Engineer: Which surface of the target, an anti-sigma factor antagonist, does this nanobody cover?

Target: MSLTKSISADAATLTIHIKGKFDFNLVQSFRQAYAQIDKSITKVIIDLRETDYMDSSALGMLLNMQKSIDTQVNKFEISNCQPQLKKILQISRFDKKFDIN

Starting binder: QVQLQESGGGLVQAGSSLRLACAATGSIDEDTLLGWYRQAPGKQRGMVAIISYRGDTAYADSVKGRFTISRDNAKNTVYLQMNSLKPEDTATYYCHALRIILDDDLVDAFDYWGQGTQVTVSS

A model of the two together, with the target as the first chain:
Amino acid sequence: MSLTKSISADAATLTIHIKGKFDFNLVQSFRQAYAQIDKSITKVIIDLRETDYMDSSALGMLLNMQKSIDTQVNKFEISNCQPQLKKILQISRFDKKFDIN
Amino acid sequence: QVQLQESGGGLVQAGSSLRLACAATGSIDEDTLLGWYRQAPGKQRGMVAIISYRGDTAYADSVKGRFTISRDNAKNTVYLQMNSLKPEDTATYYCHALRIILDDDLVDAFDYWGQGTQVTVSS
């Protein structure tokens, strides 16, 4: 599966794992991953450890997610980026809304 | 509202160069990221290069060292210089604008796409 999710042991963190291409083909799966999240979730992590490609559609999907759930989720993180993908996030100024690790 | 018009595509032999241009009309500001994407038949649309208003760039690994993106903010035009073209570069090339608004009260994003220009590289 190119997109999977997991919940932390304390039930407070949703992690969405992206494998391969993070692009428009994932829009439905990505939206489903954060649709109707449990009330206990206050942090979301987008784990890009296995992501080898990301485009501006992915950037829009990240912003749409943040906008959609920011009344419940107060911490957004993007983690494990490959260097070239981290540069895309940096030039797009995503550090204003996401912690980039 | 932004409209994007590509030009500069064509049919060339492998090893040749082409320069694509994309003229943007409408509101382009400091928060607008411009870029080039491509789609070959039977494949997904993929990022080629992106450039910020300040000139920061990122490239797909497959084109790094061969392609150069640049922008002229006074003309609202983005360019893709494509050197050492290969048959694998054959695709429809799309100009893309992403306007990102990040402030305390508003987070928003607006996508705009051009109609595309064909680049064909023969062996």

Analyst: A largely helical face, with the target's hydrophobic L59, L63, I88 and I91 among polar S56 and basic K67, R93 and K97. Numbering runs sequentially along each chain, without an antibody scheme. Every structure and outcome here is a computed prediction, not a measurement.

Engineer: The first candidate has R54F in CDR2, where arginine sits near the target's like-charged R93, and A109G in CDR3, where alanine grazes the target's L63. What are they likely to do to binding?

Analyst: Likely diminish it. No reliable binding pose emerges, so contacts can't explain why. Glycine may loosen the loop, but either mutation could be responsible.

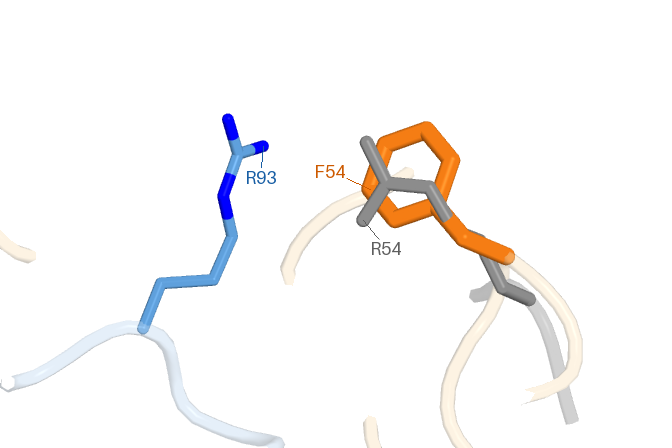
R54F beside the target's R93, with the old side chain gray, the new one orange and target residues blue. Here and below, any dashes link polar atoms that lie close in one sampled model; the text goes by what most predictions agree on, which may be fewer bonds.

Engineer: Characterise the effect of A109L alone, replacing that alanine at the edge of the target's L63.

Analyst: Strongly favourable: predicted binding improves greatly, and this becomes the current lead. Leucine rests against the target's L59 and L63, probably covering hydrophobic surface that alanine is too short to reach. The binder's I100 also meets the target's F94, while its Y37 loses a hydrogen bond to S56 and its L98 leaves L59.

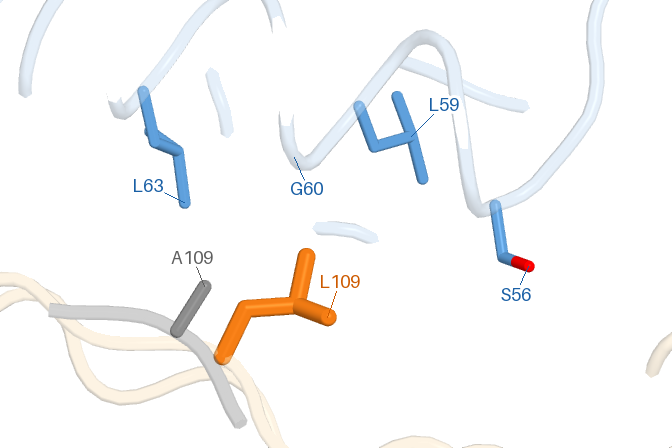
A109L with the target's S56, L59, G60 and L63.

Engineer: How do T57V, L102F and V107L affect the bound state? In CDR2, T57 skims the target's K87 and I91. In CDR3, L102 contacts the target's L63, R93, F94, K96 and K97, and V107 its L63, K67 and K97.

Analyst: Its predicted stability is about unaltered, so the current lead stays. V57 remains peripheral, F102 loses the target's L63, and L107 adds its Q66. Other contacts come and go, suggesting that larger hydrophobic side chains fit here without a net benefit.

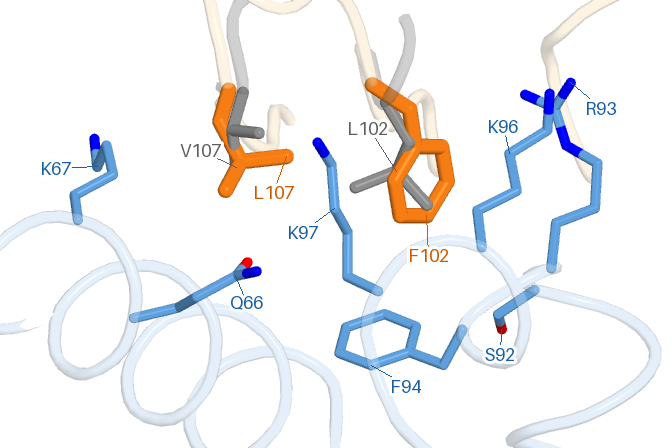
L102F and V107L with the target's Q66, K67, R93, F94, K96 and K97.

Engineer: Say we make I50W, I100R and D108Q. CDR2's I50 lies against the target's I88 and I91; in CDR3, I100 meets its S92 and F94, and D108 brushes its L63 and K67. Gain, loss or no real change?

Analyst: A large predicted loss, with no dependable pose. Tryptophan may crowd the interface, and arginine puts positive charge near the target's R93, but the blame can't be divided.

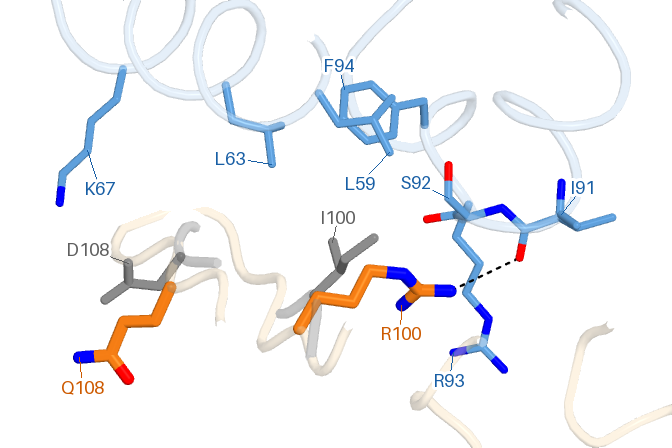
I100R and D108Q with the target's L63, K67, S92, R93 and F94.

Engineer: CDR1's L33 touches the target's S92, and CDR3's D111 just reaches its S56. Does a candidate with L33I and D111N bind more tightly than the current lead?

Analyst: Yes, more tightly in the prediction, and both mutations carry forward. I33 adds the target's I91 and N111 hydrogen-bonds to its S56, though the binder's I100 loses F94. A neutral amide may suit that serine better than a carboxylate, but neither mutation is tested alone.

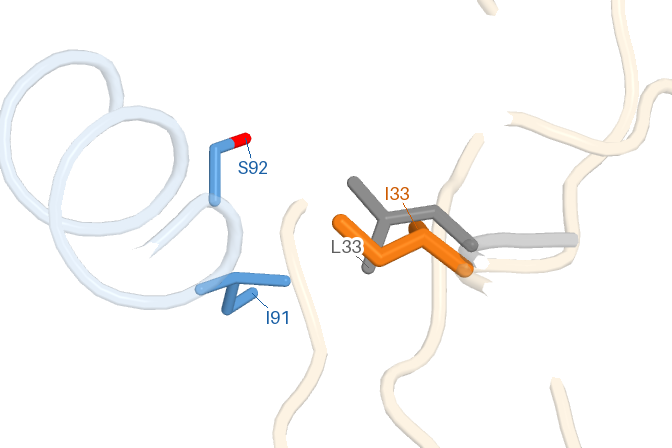
L33I with the target's I91 and S92.

Engineer: Would T32I, I33L and T57A disrupt binding? CDR1's T32 has no lasting contact, I33 sits against the target's I91 and S92, and T57 skims its K87 and I91.

Analyst: No, they enhance predicted binding, giving a new current lead. The restored L33 keeps both partners, I32 makes no lasting contact, and A57 stays peripheral. The binder's I100 regains the target's F94, while its I50 loses I91. These contacts don't clearly explain the gain.

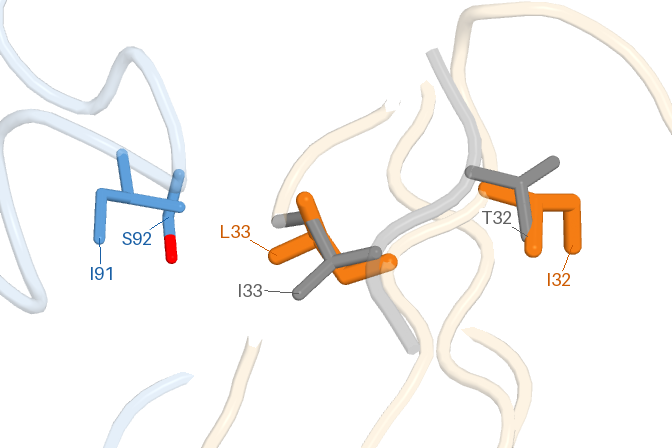
I33L and T32I with the target's I91 and S92.

Engineer: What are R54D and V107D likely to do? R54 now has no stable partner. V107 lies against the target's L63, K67 and K97, with a backbone hydrogen bond to K67.

Analyst: Likely diminish binding, so neither is kept. D54 finds no partner, and D107 trades valine's contacts for a salt bridge to the target's K97. The binder's Y37, I100 and L102 also lose contacts. The bridge apparently can't offset the combined cost.

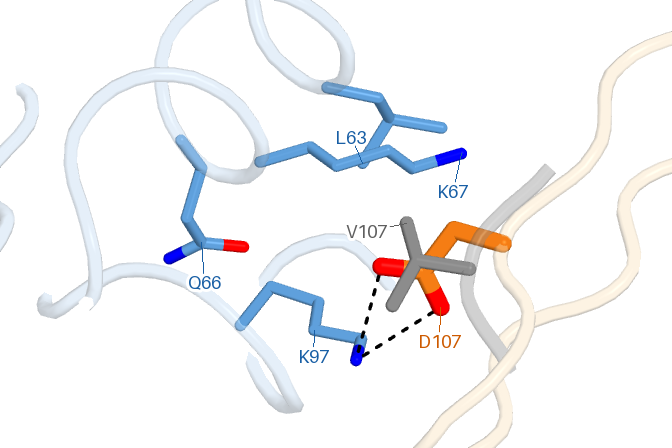
V107D with the target's L63, Q66, K67 and K97.

Engineer: Characterise V107D, replacing that same valine, together with F110I, at a CDR3 position without stable target contact.

Analyst: Neutral: predicted binding is about the same, and the current lead stands. D107 touches and salt-bridges the target's K97 but leaves L63 and K67; I110 stays uninvolved. Charge pairing may roughly repay the lost packing, which casts suspicion on R54D in the previous candidate.

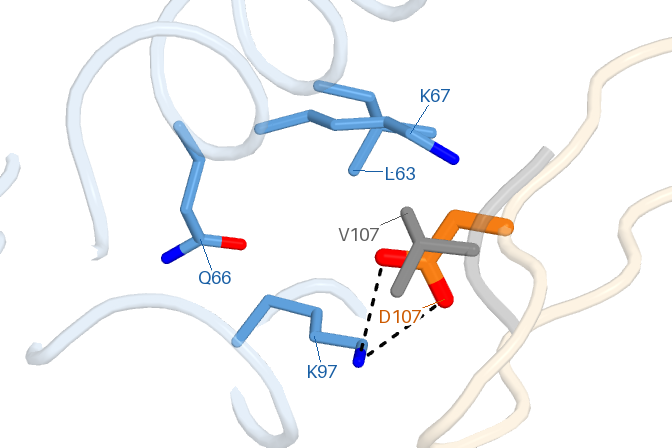
V107D alongside the target's L63, Q66, K67 and K97.

Engineer: How does Y53R affect the bound state? This is the binder's Y53, in CDR2, with no persistent target contact.

Analyst: The modelled bound state is essentially unaltered, so it isn't adopted. Arginine finds no partner either, which probably explains why such different chemistry is tolerated.

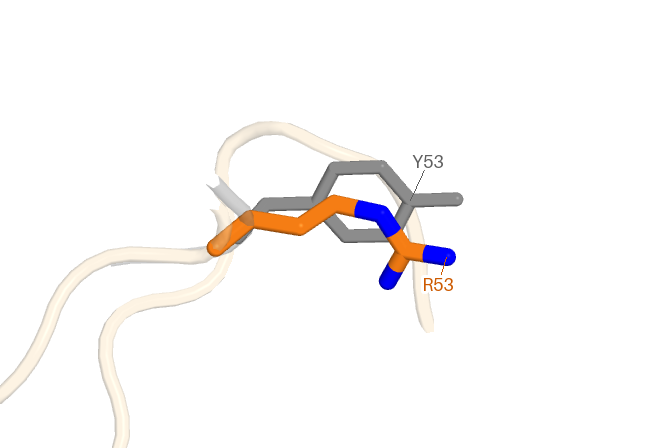
The binder's Y53R, with no target residue near enough to draw.

Engineer: Say we combine R54D, I100V and V107D. R54 is unpartnered, I100 rests on the target's S92 and F94, and V107 on its L63, K67 and K97. Gain, loss or no real change?

Analyst: A large predicted loss. D54 stays unpartnered, and D107 keeps the target's L63 and bridges to K97, but V100 only grazes S92 and F94. This fares worse than R54D and V107D without it, suggesting that isoleucine's extra carbon matters.

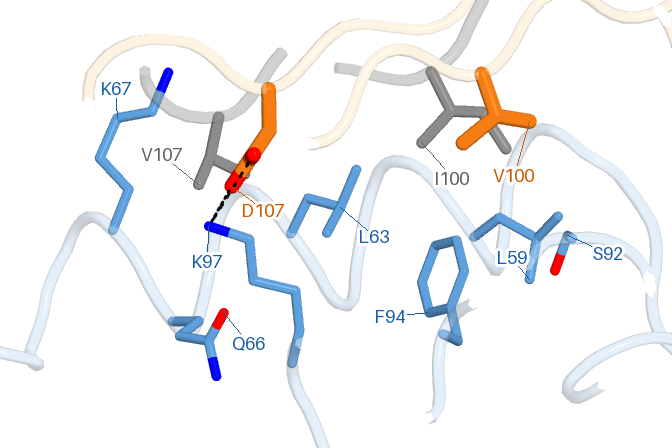
V107D and I100V with the target's L63, K67, S92, F94 and K97.

Engineer: CDR3's L106 has no steady partner, while V107 has those same contacts. Does a candidate with L106E and V107D bind more tightly than the current lead?

Analyst: No, about as tightly in the prediction, so nothing is carried forward. E106 stays unpartnered, while D107 touches the target's L63 and bridges to K97. The binder's I100 loses F94 and its L102 loses K96. Extra negative charge seems to buy little here.

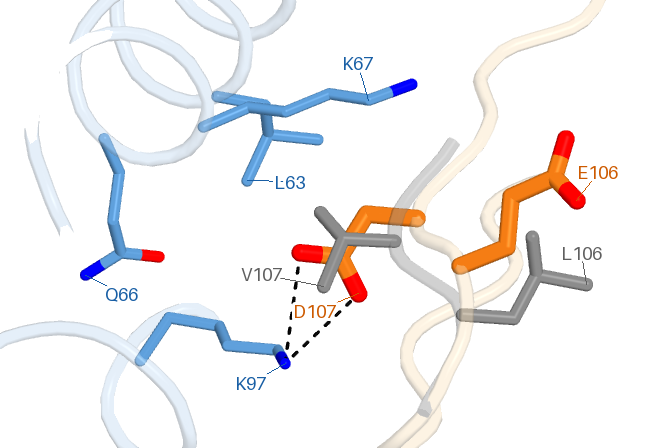
V107D and L106E with the target's L63, Q66, K67 and K97.

Engineer: Would L109D disrupt binding? The leucine lies across the target's L59 and L63.

Analyst: Yes, predicted binding is severely disrupted. Aspartate makes no lasting contact, the pose shifts, and the binder's L102 and V107 also leave the target's L63. New contacts elsewhere don't compensate. Alongside the gain from A109L, this suggests the patch needs a sizeable hydrophobic partner; burying a charge there would be costly.

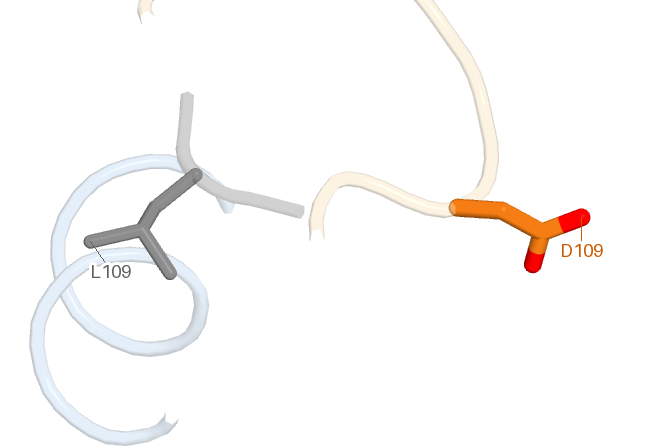
L109D, with the old binder overlaid on the new pose and no target residue near enough to draw.

Engineer: What are D56I and L98S likely to do? CDR2's D56 leans on the target's I91, and CDR3's L98 on its S56.

Analyst: Likely diminish binding sharply. I56 still meets the target's I91, but S98 loses contact, and the binder's L109 comes off L63 and its A58 off K87. Small, polar serine may leave a gap that unsettles CDR3, although D56I could contribute.

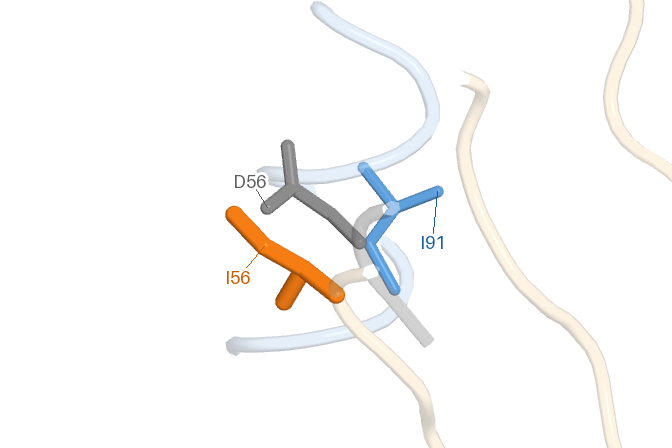
D56I with the target's I91.

Engineer: Characterise A57S, where the alanine only brushes the target's K87 and I91.

Analyst: Neutral: predicted binding hardly changes, and alanine stays. Serine is just as peripheral, so its hydroxyl probably has little to do. The binder's Y59 and K64 pick up the target's Q84, without evident benefit.

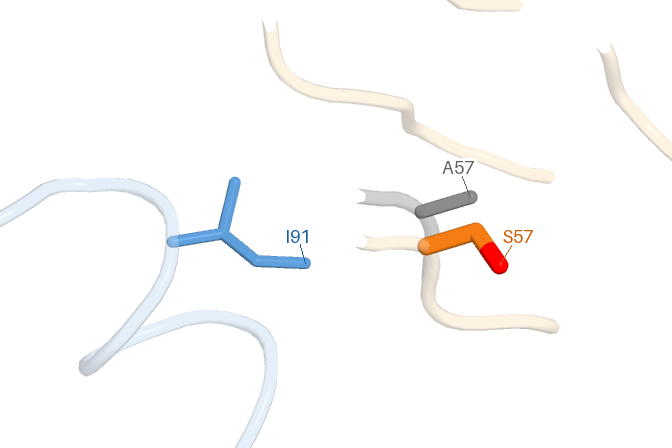
A57S with the target's I91.

Engineer: How do D31N, I100V and V107D affect the bound state? CDR1's D31 salt-bridges the target's R93, I100 contacts its S92 and F94, and V107 its L63, K67 and K97.

Analyst: The modelled bound state is destabilised. N31 offers the target's R93 a hydrogen bond instead, V100 swaps its packing for a backbone hydrogen bond to R93, and D107 bridges to K97 but leaves L63. These polar links seemingly don't replace what is lost.

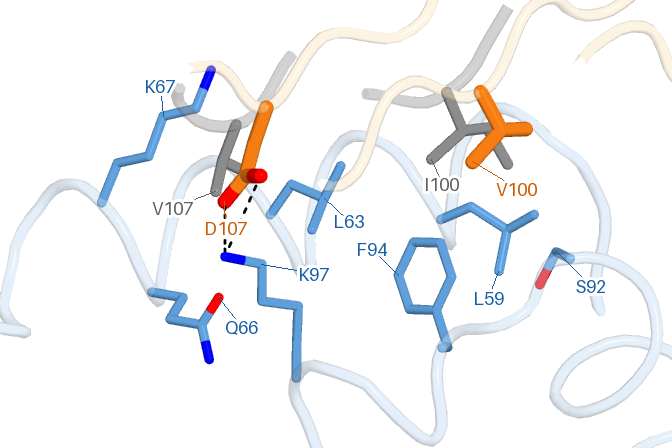
V107D and I100V among the target's L63, K67, S92, F94 and K97.

Engineer: Say we make D31N, V107D and F110I, again replacing the bridge to the target's R93, the valine beside its lysines and the unpartnered phenylalanine. Gain, loss or no real change?

Analyst: No real change is predicted, and the current lead stays. N31 and I110 lack steady contacts, while D107 bridges to the target's K97. The R93 bridge therefore looks dispensable, making I100V the likelier cause of the previous loss.

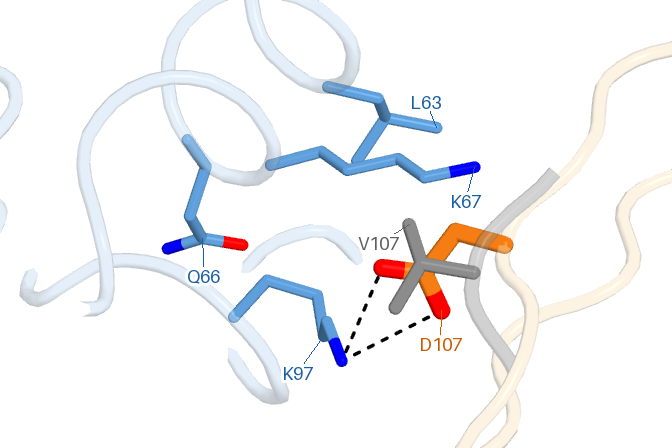
V107D near the target's L63, Q66, K67 and K97.

Engineer: CDR3's D103 makes a backbone hydrogen bond to the target's K97. Does the D103F candidate bind more tightly than the current lead?

Analyst: No, far less tightly in the prediction. F103 has no lasting contact, and the target's I91 loses the binder's L33 while gaining its I50. Aspartate may support the loop shape that allows the backbone bond, and its charge suits the nearby lysines; phenylalanine may offer neither.

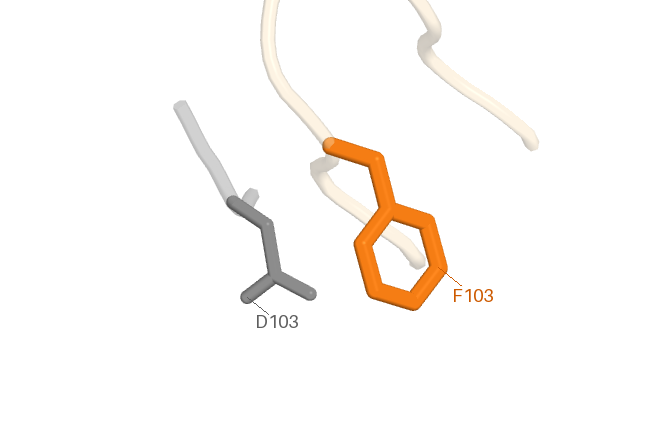
D103F, with the old binder overlaid on the new pose and no target residue near enough to draw.

Engineer: Which design comes out best overall?

Analyst: The current lead, carrying T32I, T57A, A109L and D111N, with position 33 back to leucine. Its modelled interface is confident, and its predicted binding is far better than the starting design's.

Final binder: QVQLQESGGGLVQAGSSLRLACAATGSIDEDILLGWYRQAPGKQRGMVAIISYRGDAAYADSVKGRFTISRDNAKNTVYLQMNSLKPEDTATYYCHALRIILDDDLVDLFNYWGQGTQVTVSS

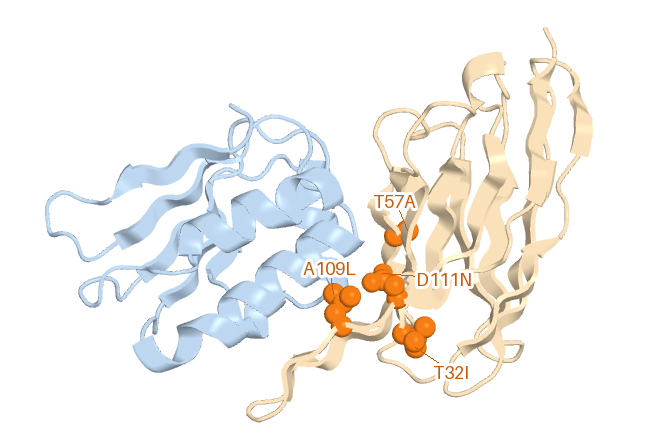
The final complex, with the target pale blue, the binder pale orange and side chains that differ from the start as orange spheres.

Engineer: What does this target want from a binder?

Analyst: The predictions favour hydrophobic coverage from CDR3, most clearly leucine at 109 against the target's L59 and L63. They also favour keeping aspartate at 103, near the target's K97. With less certainty, since these mutations come in groups, they favour isoleucine at 100 against the target's S92 and F94, and leucine at 98 and asparagine at 111 by its S56. The binder's L102 and V107 extend the packing, and its framework Y37, Q44 and M47 add hydrogen bonds, though those framework residues go untested.

Binder positions 53 and 57 look tolerant, and a salt bridge from 107 shows no net advantage. The predictions argue against charge at 109 and an aromatic ring at 103 and, more tentatively, against shrinking 98 or 100, aspartate at 54, or combining bulk at 50 with positive charge at 100.